# Reading an Interface on the Arsenical Resistance Operon Repressor

The target is the arsenical resistance operon repressor from bacteria, a protein that keeps arsenic-resistance genes switched off until arsenic appears. The binder is a minibinder, a small helical protein of 67 residues. Every structure and every verdict on binding below comes from computation, and none has been tested in the laboratory.

Target sequence: METRLDEAAASAKDVATGDVCCAVASRIAMTSEEATRTASLLKVLGDPIRLRIVSLVAAADSGEICACDLPALLERSQGTISHHLKQLVEARILEREQRGKWAWFRLNEPTLQAISEALLPVAR

Starting binder sequence: GPPPFSKEQTSYLINVMLDYGIPVEDEEKVDDIAEEIEDEELFKQLKSFIKYSKKQFEEDEREEKEQ

Predicted structure:
Amino acid sequence: METRLDEAAASAKDVATGDVCCAVASRIAMTSEEATRTASLLKVLGDPIRLRIVSLVAAADSGEICACDLPALLERSQGTISHHLKQLVEARILEREQRGKWAWFRLNEPTLQAISEALLPVAR
Amino acid sequence: GPPPFSKEQTSYLINVMLDYGIPVEDEEKVDDIAEEIEDEELFKQLKSFIKYSKKQFEEDEREEKEQ
């Protein structure tokens, strides 16, 4: 495992210094492992209810939302909310914080940033 | 009628479900962790909450398909 990562890094260096038009100038393209992880995250996000949960958390003034408020906001039962929150937390798209008996959720910004960086050109 | 679970209870029991990885659709999973939950009253609350939540989840799914 570690050796393949070292070889990939060295290969990217070599291309970056030499060939523009015919080289895979994007030798920093995703590895197979990175593609698998990113696809898994996108599959979790590919649900309208989960997207709405993420959006509500991101839009909250405090940057977080309590589990107790989500059923009313989404007009879904607590069972449906629990189903989707489990998937978002297990994928590490949301972070959960327990404050006494209250469940608070925030975006896992490193996870979301990793998705963005996987899909957008680095040279921006 | 009175709601079966308050907002505080709902939030707390969702915390417990997430701590133990209990899916709402597989309520019997809670029995697999009965020995890990030494608080008998909490265990009873959790089972009741999951049973109720699964019923509501299934109703939401049914209504969604009818739309």

The starting design leans on the target mainly through its first and third helices, with a short loop after helix 1 adding contacts. One stretch of helix 1 meets the target's strand residues Arg96, Gln98, Trp102 and Ala103, along with Lys101 in the loop between them. Other helix 1 residues reach Ala67, Cys68 and Asp69. Helix 3 lies over the target's Ser77, Gln78, Gly79, Thr80 and His83. In each round, a change is tried on the running best and kept only if the prediction improves.

## Where the binder meets the target's helices

What happens if binder Ser53, on helix 3, loses its hydroxyl through Ser53Ala? In the starting design, this serine hydrogen-bonds to target Gln78.

The result is a much poorer predicted binder, and the change is dropped. The model no longer places the complex reliably, so no new contacts can be read. Alanine is nearly the same size but cannot make the serine's hydrogen bond, which is the likely reason.

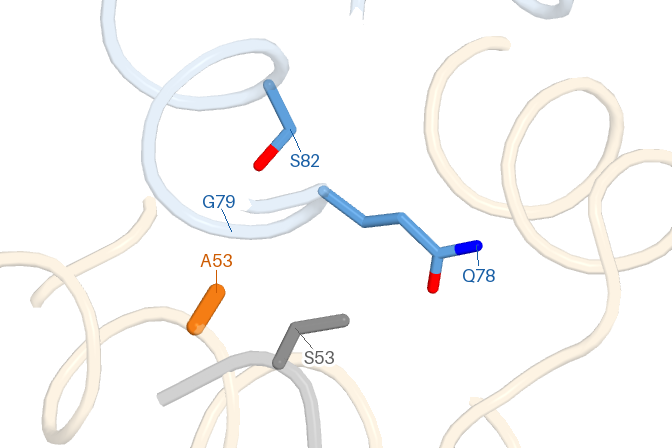
Close-up of Ser53Ala, with the old side chain gray, the new one orange and target residues Gln78, Gly79 and Ser82 blue. Each close-up shows one of several predicted models, with close polar atoms joined by dashes; some don't hold up in repeat predictions, and the text doesn't count them.

Can a longer, more flexible hydrophobic side chain replace binder Ile14? The change is Ile14Met, on helix 1, where the isoleucine rests against target Ala67.

Predicted affinity falls sharply, and Ile14 stays. Methionine settles against target Ser82 instead. Elsewhere, binder Lys7 loses its salt bridge with Asp69, while Val24 and Phe57 both come away from Gly79. The longer side chain may simply not fit the space that isoleucine fills.

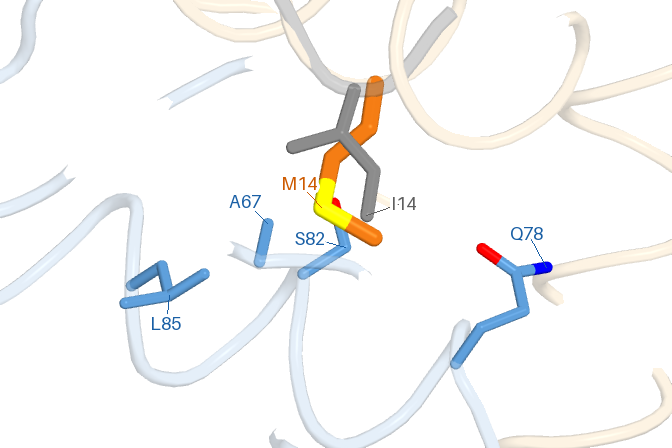
Close-up of Ile14Met, with target residues Ala67, Gln78, Ser82 and Leu85.

How much do two acidic residues matter? Glu25Gln + Asp60Leu removes both charges at once. Glu25, in the loop, hydrogen-bonds to target His83. Asp60, on helix 3, hydrogen-bonds to Ser77, through both its side chain and its backbone, and to Thr80.

The pair is a far poorer predicted binder, so the running best is unchanged. The predicted pose is too uncertain to show what replaces the old contacts. Leucine cannot hydrogen-bond through its side chain as aspartate does, which may contribute, but this round cannot divide the blame between the two changes.

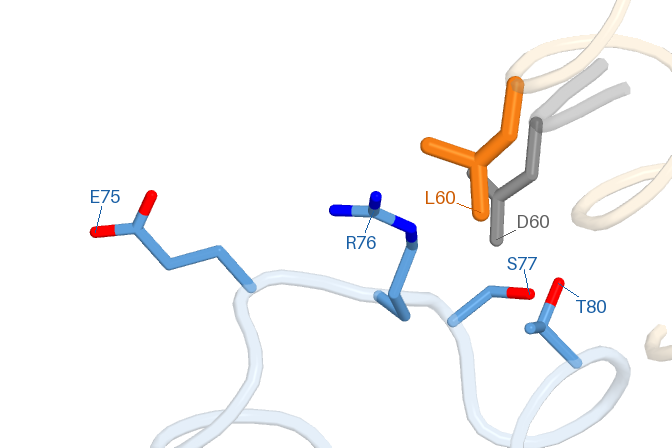
Close-up of Asp60Leu, the variant laid onto the earlier design's pose, with target residues Glu75, Arg76, Ser77 and Thr80.

Does binder Lys7, on helix 1, need its charge? Lys7Met keeps a long side chain but makes it neutral. The lysine packs against target Cys68 and forms a salt bridge with Asp69.

Predicted affinity drops by a large margin, and the lysine remains. No dependable arrangement emerges for the methionine. The loss of a positive charge facing the negative Asp69 is the probable cause.

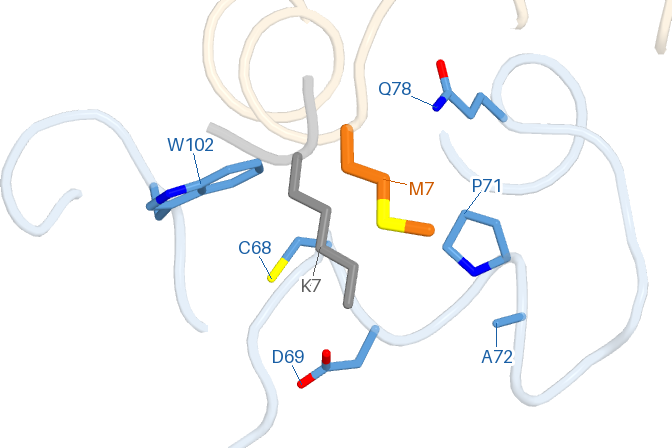
Close-up of Lys7Met, with target residues Cys68, Asp69, Pro71, Ala72, Gln78 and Trp102.

## Helix 1 against the target's strands

Could binder Leu18 be polar? Leu18Asn tests this on helix 1, where the leucine packs against target Lys86, Arg96 and Phe105.

The answer is a much poorer predicted binder, and the running best holds. The model does not commit to a pose for the asparagine. A smaller, polar side chain is probably a weak substitute for leucine beside the aromatic ring of Phe105.

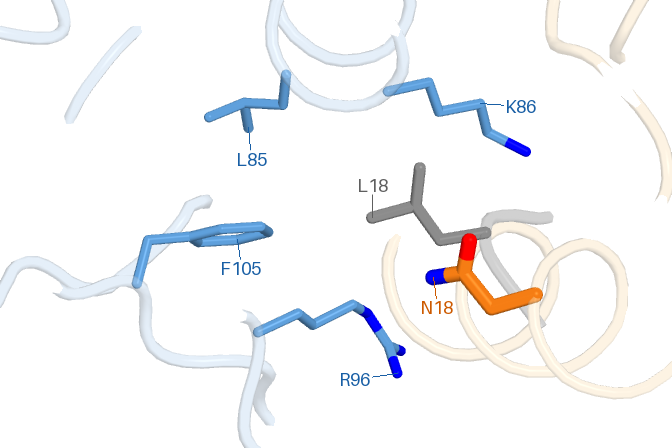
Close-up of Leu18Asn, with target residues Leu85, Lys86, Arg96 and Phe105.

What if two neighboring hydroxyls go together, through Ser11Leu + Tyr12Phe? On helix 1, binder Ser11 hydrogen-bonds to the backbone of target Lys101 and Ala103 and touches Trp102. Tyr12 packs on Lys101 and pairs with it backbone to backbone.

This combination ranks as a far poorer predicted binder and is set aside. Its contacts cannot be read with confidence. Leucine cannot make the serine's side-chain hydrogen bonds, a plausible part of the problem, though the round does not separate the two changes.

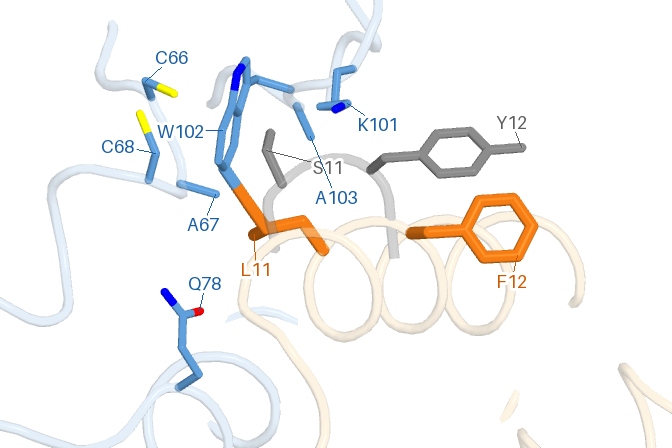
Close-up of Ser11Leu + Tyr12Phe, with target residues Cys66, Ala67, Cys68, Gln78, Lys101, Trp102 and Ala103.

Will threonine serve in place of binder Asn15? Before Asn15Thr, this helix 1 asparagine hydrogen-bonds to the side chain of target Arg96 and to the backbone of Lys101 and Trp102, and it packs on Gln98 and Ala103.

It is a poorer predicted binder, though not among the steepest falls, and Asn15 stays. Threonine still touches Arg96 and Gln98, with hydrogen bonds to both, but the links to Lys101, Trp102 and Ala103 disappear. Nearby, Ile14 loses Ala67. Threonine's bulk close to the backbone may suit this spot badly; the contacts alone do not settle it.

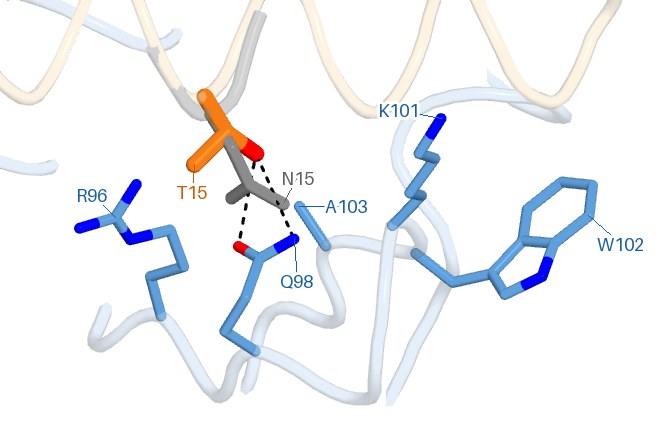
Close-up of Asn15Thr, with target residues Arg96, Gln98, Lys101, Trp102 and Ala103.

Is a polar but uncharged residue enough at binder position 19? Asp19Thr replaces a helix 1 aspartate that forms a salt bridge with target Arg96.

Predicted affinity falls heavily, so the aspartate is retained. The new side chain has no trustworthy placement. Threonine has no negative charge to offer the positive Arg96, which likely explains the loss.

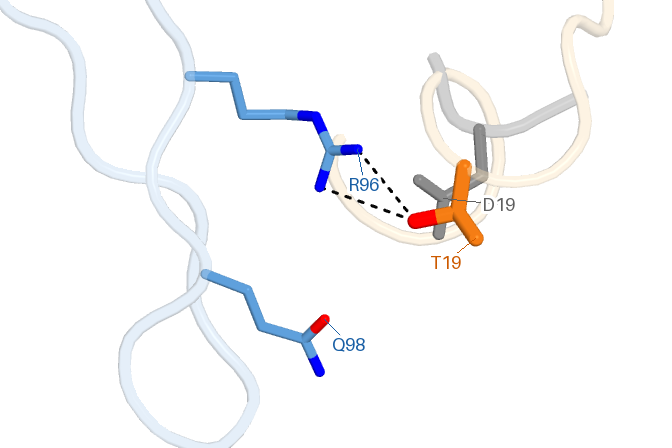
Close-up of Asp19Thr, with target residues Arg96 and Gln98.

Can binder Glu8 be shortened while keeping its charge? Glu8Asp does this on helix 1, where the glutamate packs on target Lys101 and Trp102.

The shorter acid makes a poorer predicted binder, a plain rather than drastic decline, and is not kept. Aspartate still reaches Trp102 but no longer Lys101, and binder Ser11 loses its hydrogen bond to the backbone of Lys101. Reduced reach is the simplest explanation.

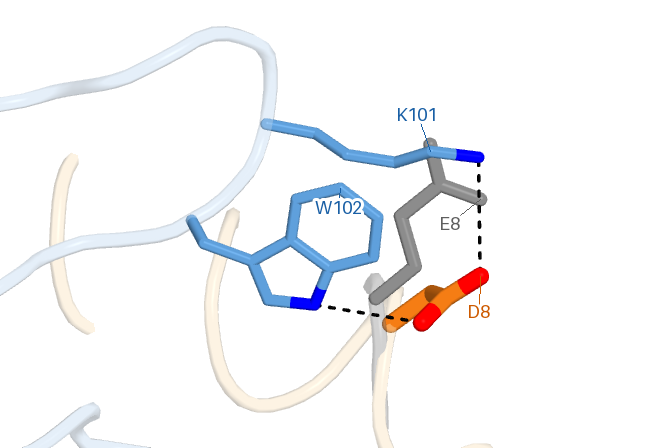
Close-up of Glu8Asp, with target residues Lys101 and Trp102.

What follows from changing two helix 1 positions with Tyr12Asp + Leu18Met? Binder Tyr12 packs on target Lys101 and pairs with its backbone, while Leu18 covers Lys86, Arg96 and Phe105.

The double change is a far poorer predicted binder, and the running best stands. Neither new residue has contacts that can be trusted. Exchanging a large aromatic side chain for a small charged one may hurt, but the methionine could share the blame.

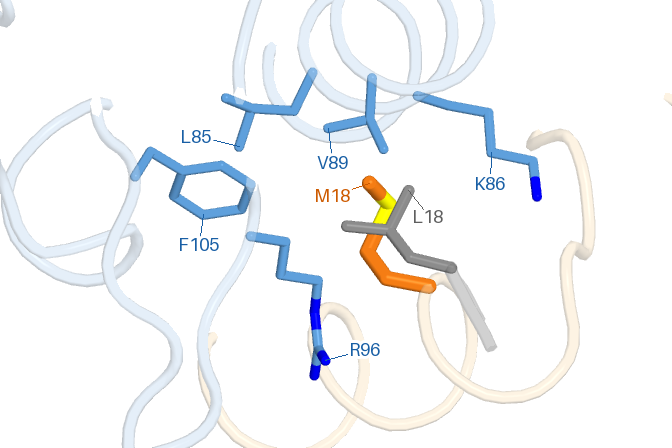
Close-up of Leu18Met, with target residues Leu85, Lys86, Val89, Arg96 and Phe105.

## The loop and its neighbors on helix 3

Could binder position 23, in the loop, do more with an acid? Pro23Asp replaces a proline that packs on target Lys86.

This is a better predicted binder, and Asp23 joins the running best. The aspartate hydrogen-bonds to His83 and packs on both His83 and Lys86. Ile14 gains Ser82, while Val24 and Glu25 give up their contacts with His83. A negative side chain beside the positive Lys86, with a hydrogen bond to His83 as well, probably suits this corner better than proline.

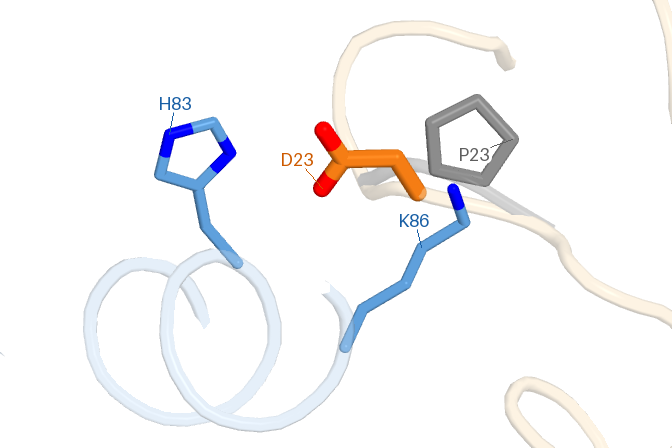
Close-up of Pro23Asp, with target residues His83 and Lys86.

Does an added hydroxyl help binder Phe57? Phe57Tyr alters a helix 3 residue that packs on target Gly79, Thr80 and His83.

Predicted affinity barely moves, and phenylalanine is kept. Tyrosine packs on the same three residues, although binder Asn15 loses a backbone hydrogen bond to Arg96. The shared aromatic ring probably accounts for the similarity.

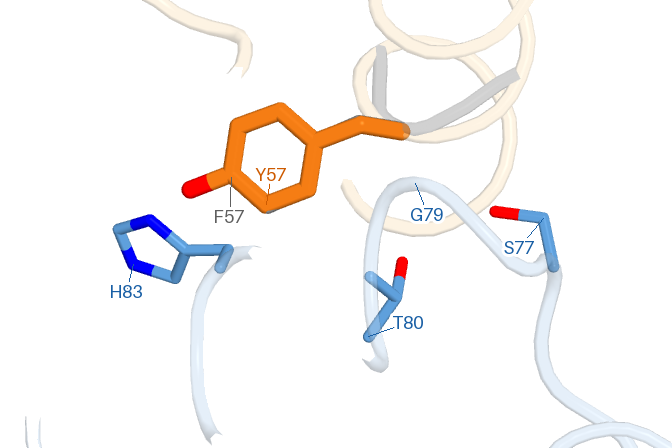
Close-up of Phe57Tyr, with target residues Ser77, Gly79, Thr80 and His83.

What if the charge of binder Glu25 is reversed, with Glu25Lys? With Asp23 in place, this loop glutamate has only a marginal contact with target His83.

The swap leaves the prediction about level, so the running best does not change. Lysine packs on His83 more fully, with no clear benefit. The glutamate was contributing little contact, so there was perhaps little to lose.

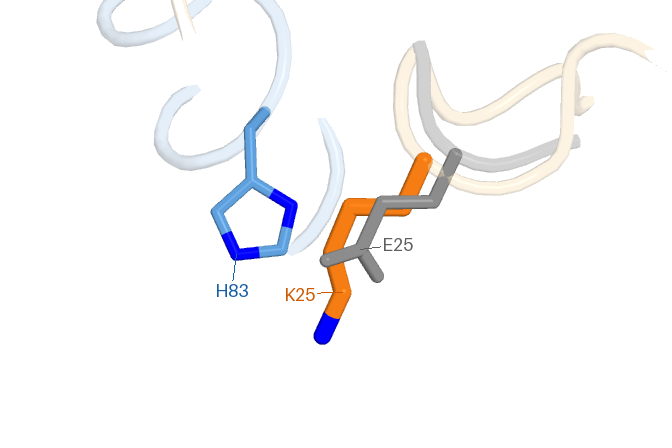
Close-up of Glu25Lys, with target residue His83.

## Helix 1 again, alongside helix 3

Can binder position 14 carry a charge? Ile14Lys puts one on helix 1, where isoleucine packs on target Ser82 in the running best.

Predicted affinity plunges, and Ile14 remains. The lysine's contacts are too uncertain to describe. A long, charged side chain is likely a poor match for a place occupied by a compact hydrophobic one.

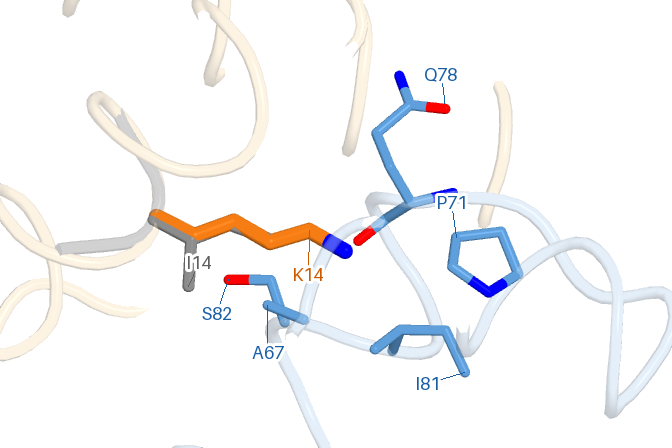
Close-up of Ile14Lys, the variant laid onto the earlier design's pose, with target residues Ala67, Pro71, Gln78, Ile81 and Ser82.

What happens when two side chains are removed together, through Asn15Gly + Gln56Gly? Asn15, on helix 1, bonds to target Arg96 through side chain and backbone, reaches the backbone of Lys101 and Trp102, and packs on Gln98 and Ala103. Gln56, on helix 3, packs on Ser77.

The pair is a better predicted binder, and both glycines are carried forward. Gly15 keeps only its backbone hydrogen bond to Arg96; Gly56 gains one to Ser77, as does Phe57. Binder Ser11 loses its bond to the Lys101 backbone. Smaller residues may allow a closer fit, but the contacts do not explain the gain fully, nor show which glycine matters more.

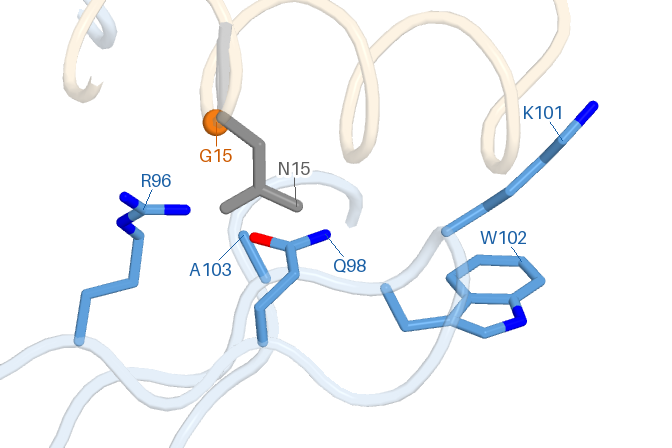
Close-up of Asn15Gly, with target residues Arg96, Gln98, Lys101, Trp102 and Ala103.

Do binder positions 8 and 12 need their polar groups? Glu8Met + Tyr12Phe removes both on helix 1. Glu8 packs on target Lys101 and Trp102; Tyr12 packs on Lys101 and pairs with its backbone.

The two versions come out nearly even, and the running best keeps Glu8 and Tyr12. All of these contacts persist with the new residues. Similar side-chain size probably matters more here than the lost polar groups.

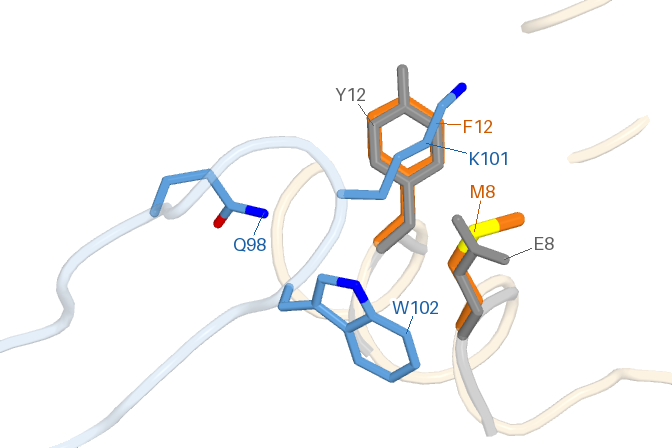
Close-up of Glu8Met + Tyr12Phe, with target residues Gln98, Lys101 and Trp102.

## The finished interface

The overall best is the starting design with Pro23Asp, Asn15Gly and Gln56Gly, and it is a better predicted binder than the start.

Final binder sequence: GPPPFSKEQTSYLIGVMLDYGIDVEDEEKVDDIAEEIEDEELFKQLKSFIKYSKKGFEEDEREEKEQ

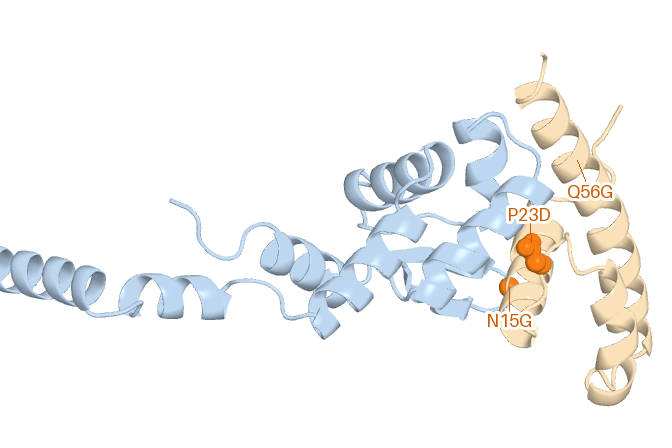
The whole final complex, with the target pale blue, the binder pale orange and the side chains that differ from the start shown as orange spheres.

## What this target wants from a binder

The predictions favor charges matched to the target's own: a positive residue at binder position 7 for Asp69, and a negative one at 19 for Arg96. They also favor an acid at 23, near His83 and Lys86. A hydroxyl at 53, bonded to Gln78, looks important. Asp60 probably matters too, although its replacement was tried only together with a change at 25, a position that accepts lysine with little effect.

Between these polar contacts, the predictions favor isoleucine at 14, since both methionine and lysine fare much worse, and leucine at 18 over asparagine. Methionine at 18 remains unresolved because it was tested only alongside Tyr12Asp. Position 57 suits an aromatic ring, with or without a hydroxyl.

Position 8 seems to need reach toward Lys101 and Trp102 more than charge: aspartate does worse, while methionine, paired with Tyr12Phe, holds level. That same pair suggests phenylalanine is tolerable at 12, which casts more suspicion on Ser11Leu in the earlier double change without proving it. At 15, threonine is unfavorable, while glycine is acceptable at least alongside Gly56.

The changes to avoid, then, are those that strip the charge from 7 or 19, remove the hydroxyl at 53, or put a polar or charged side chain where 14 and 18 pack. Counting contacts is not enough, either: the two glycines give up several and still come out ahead in the prediction.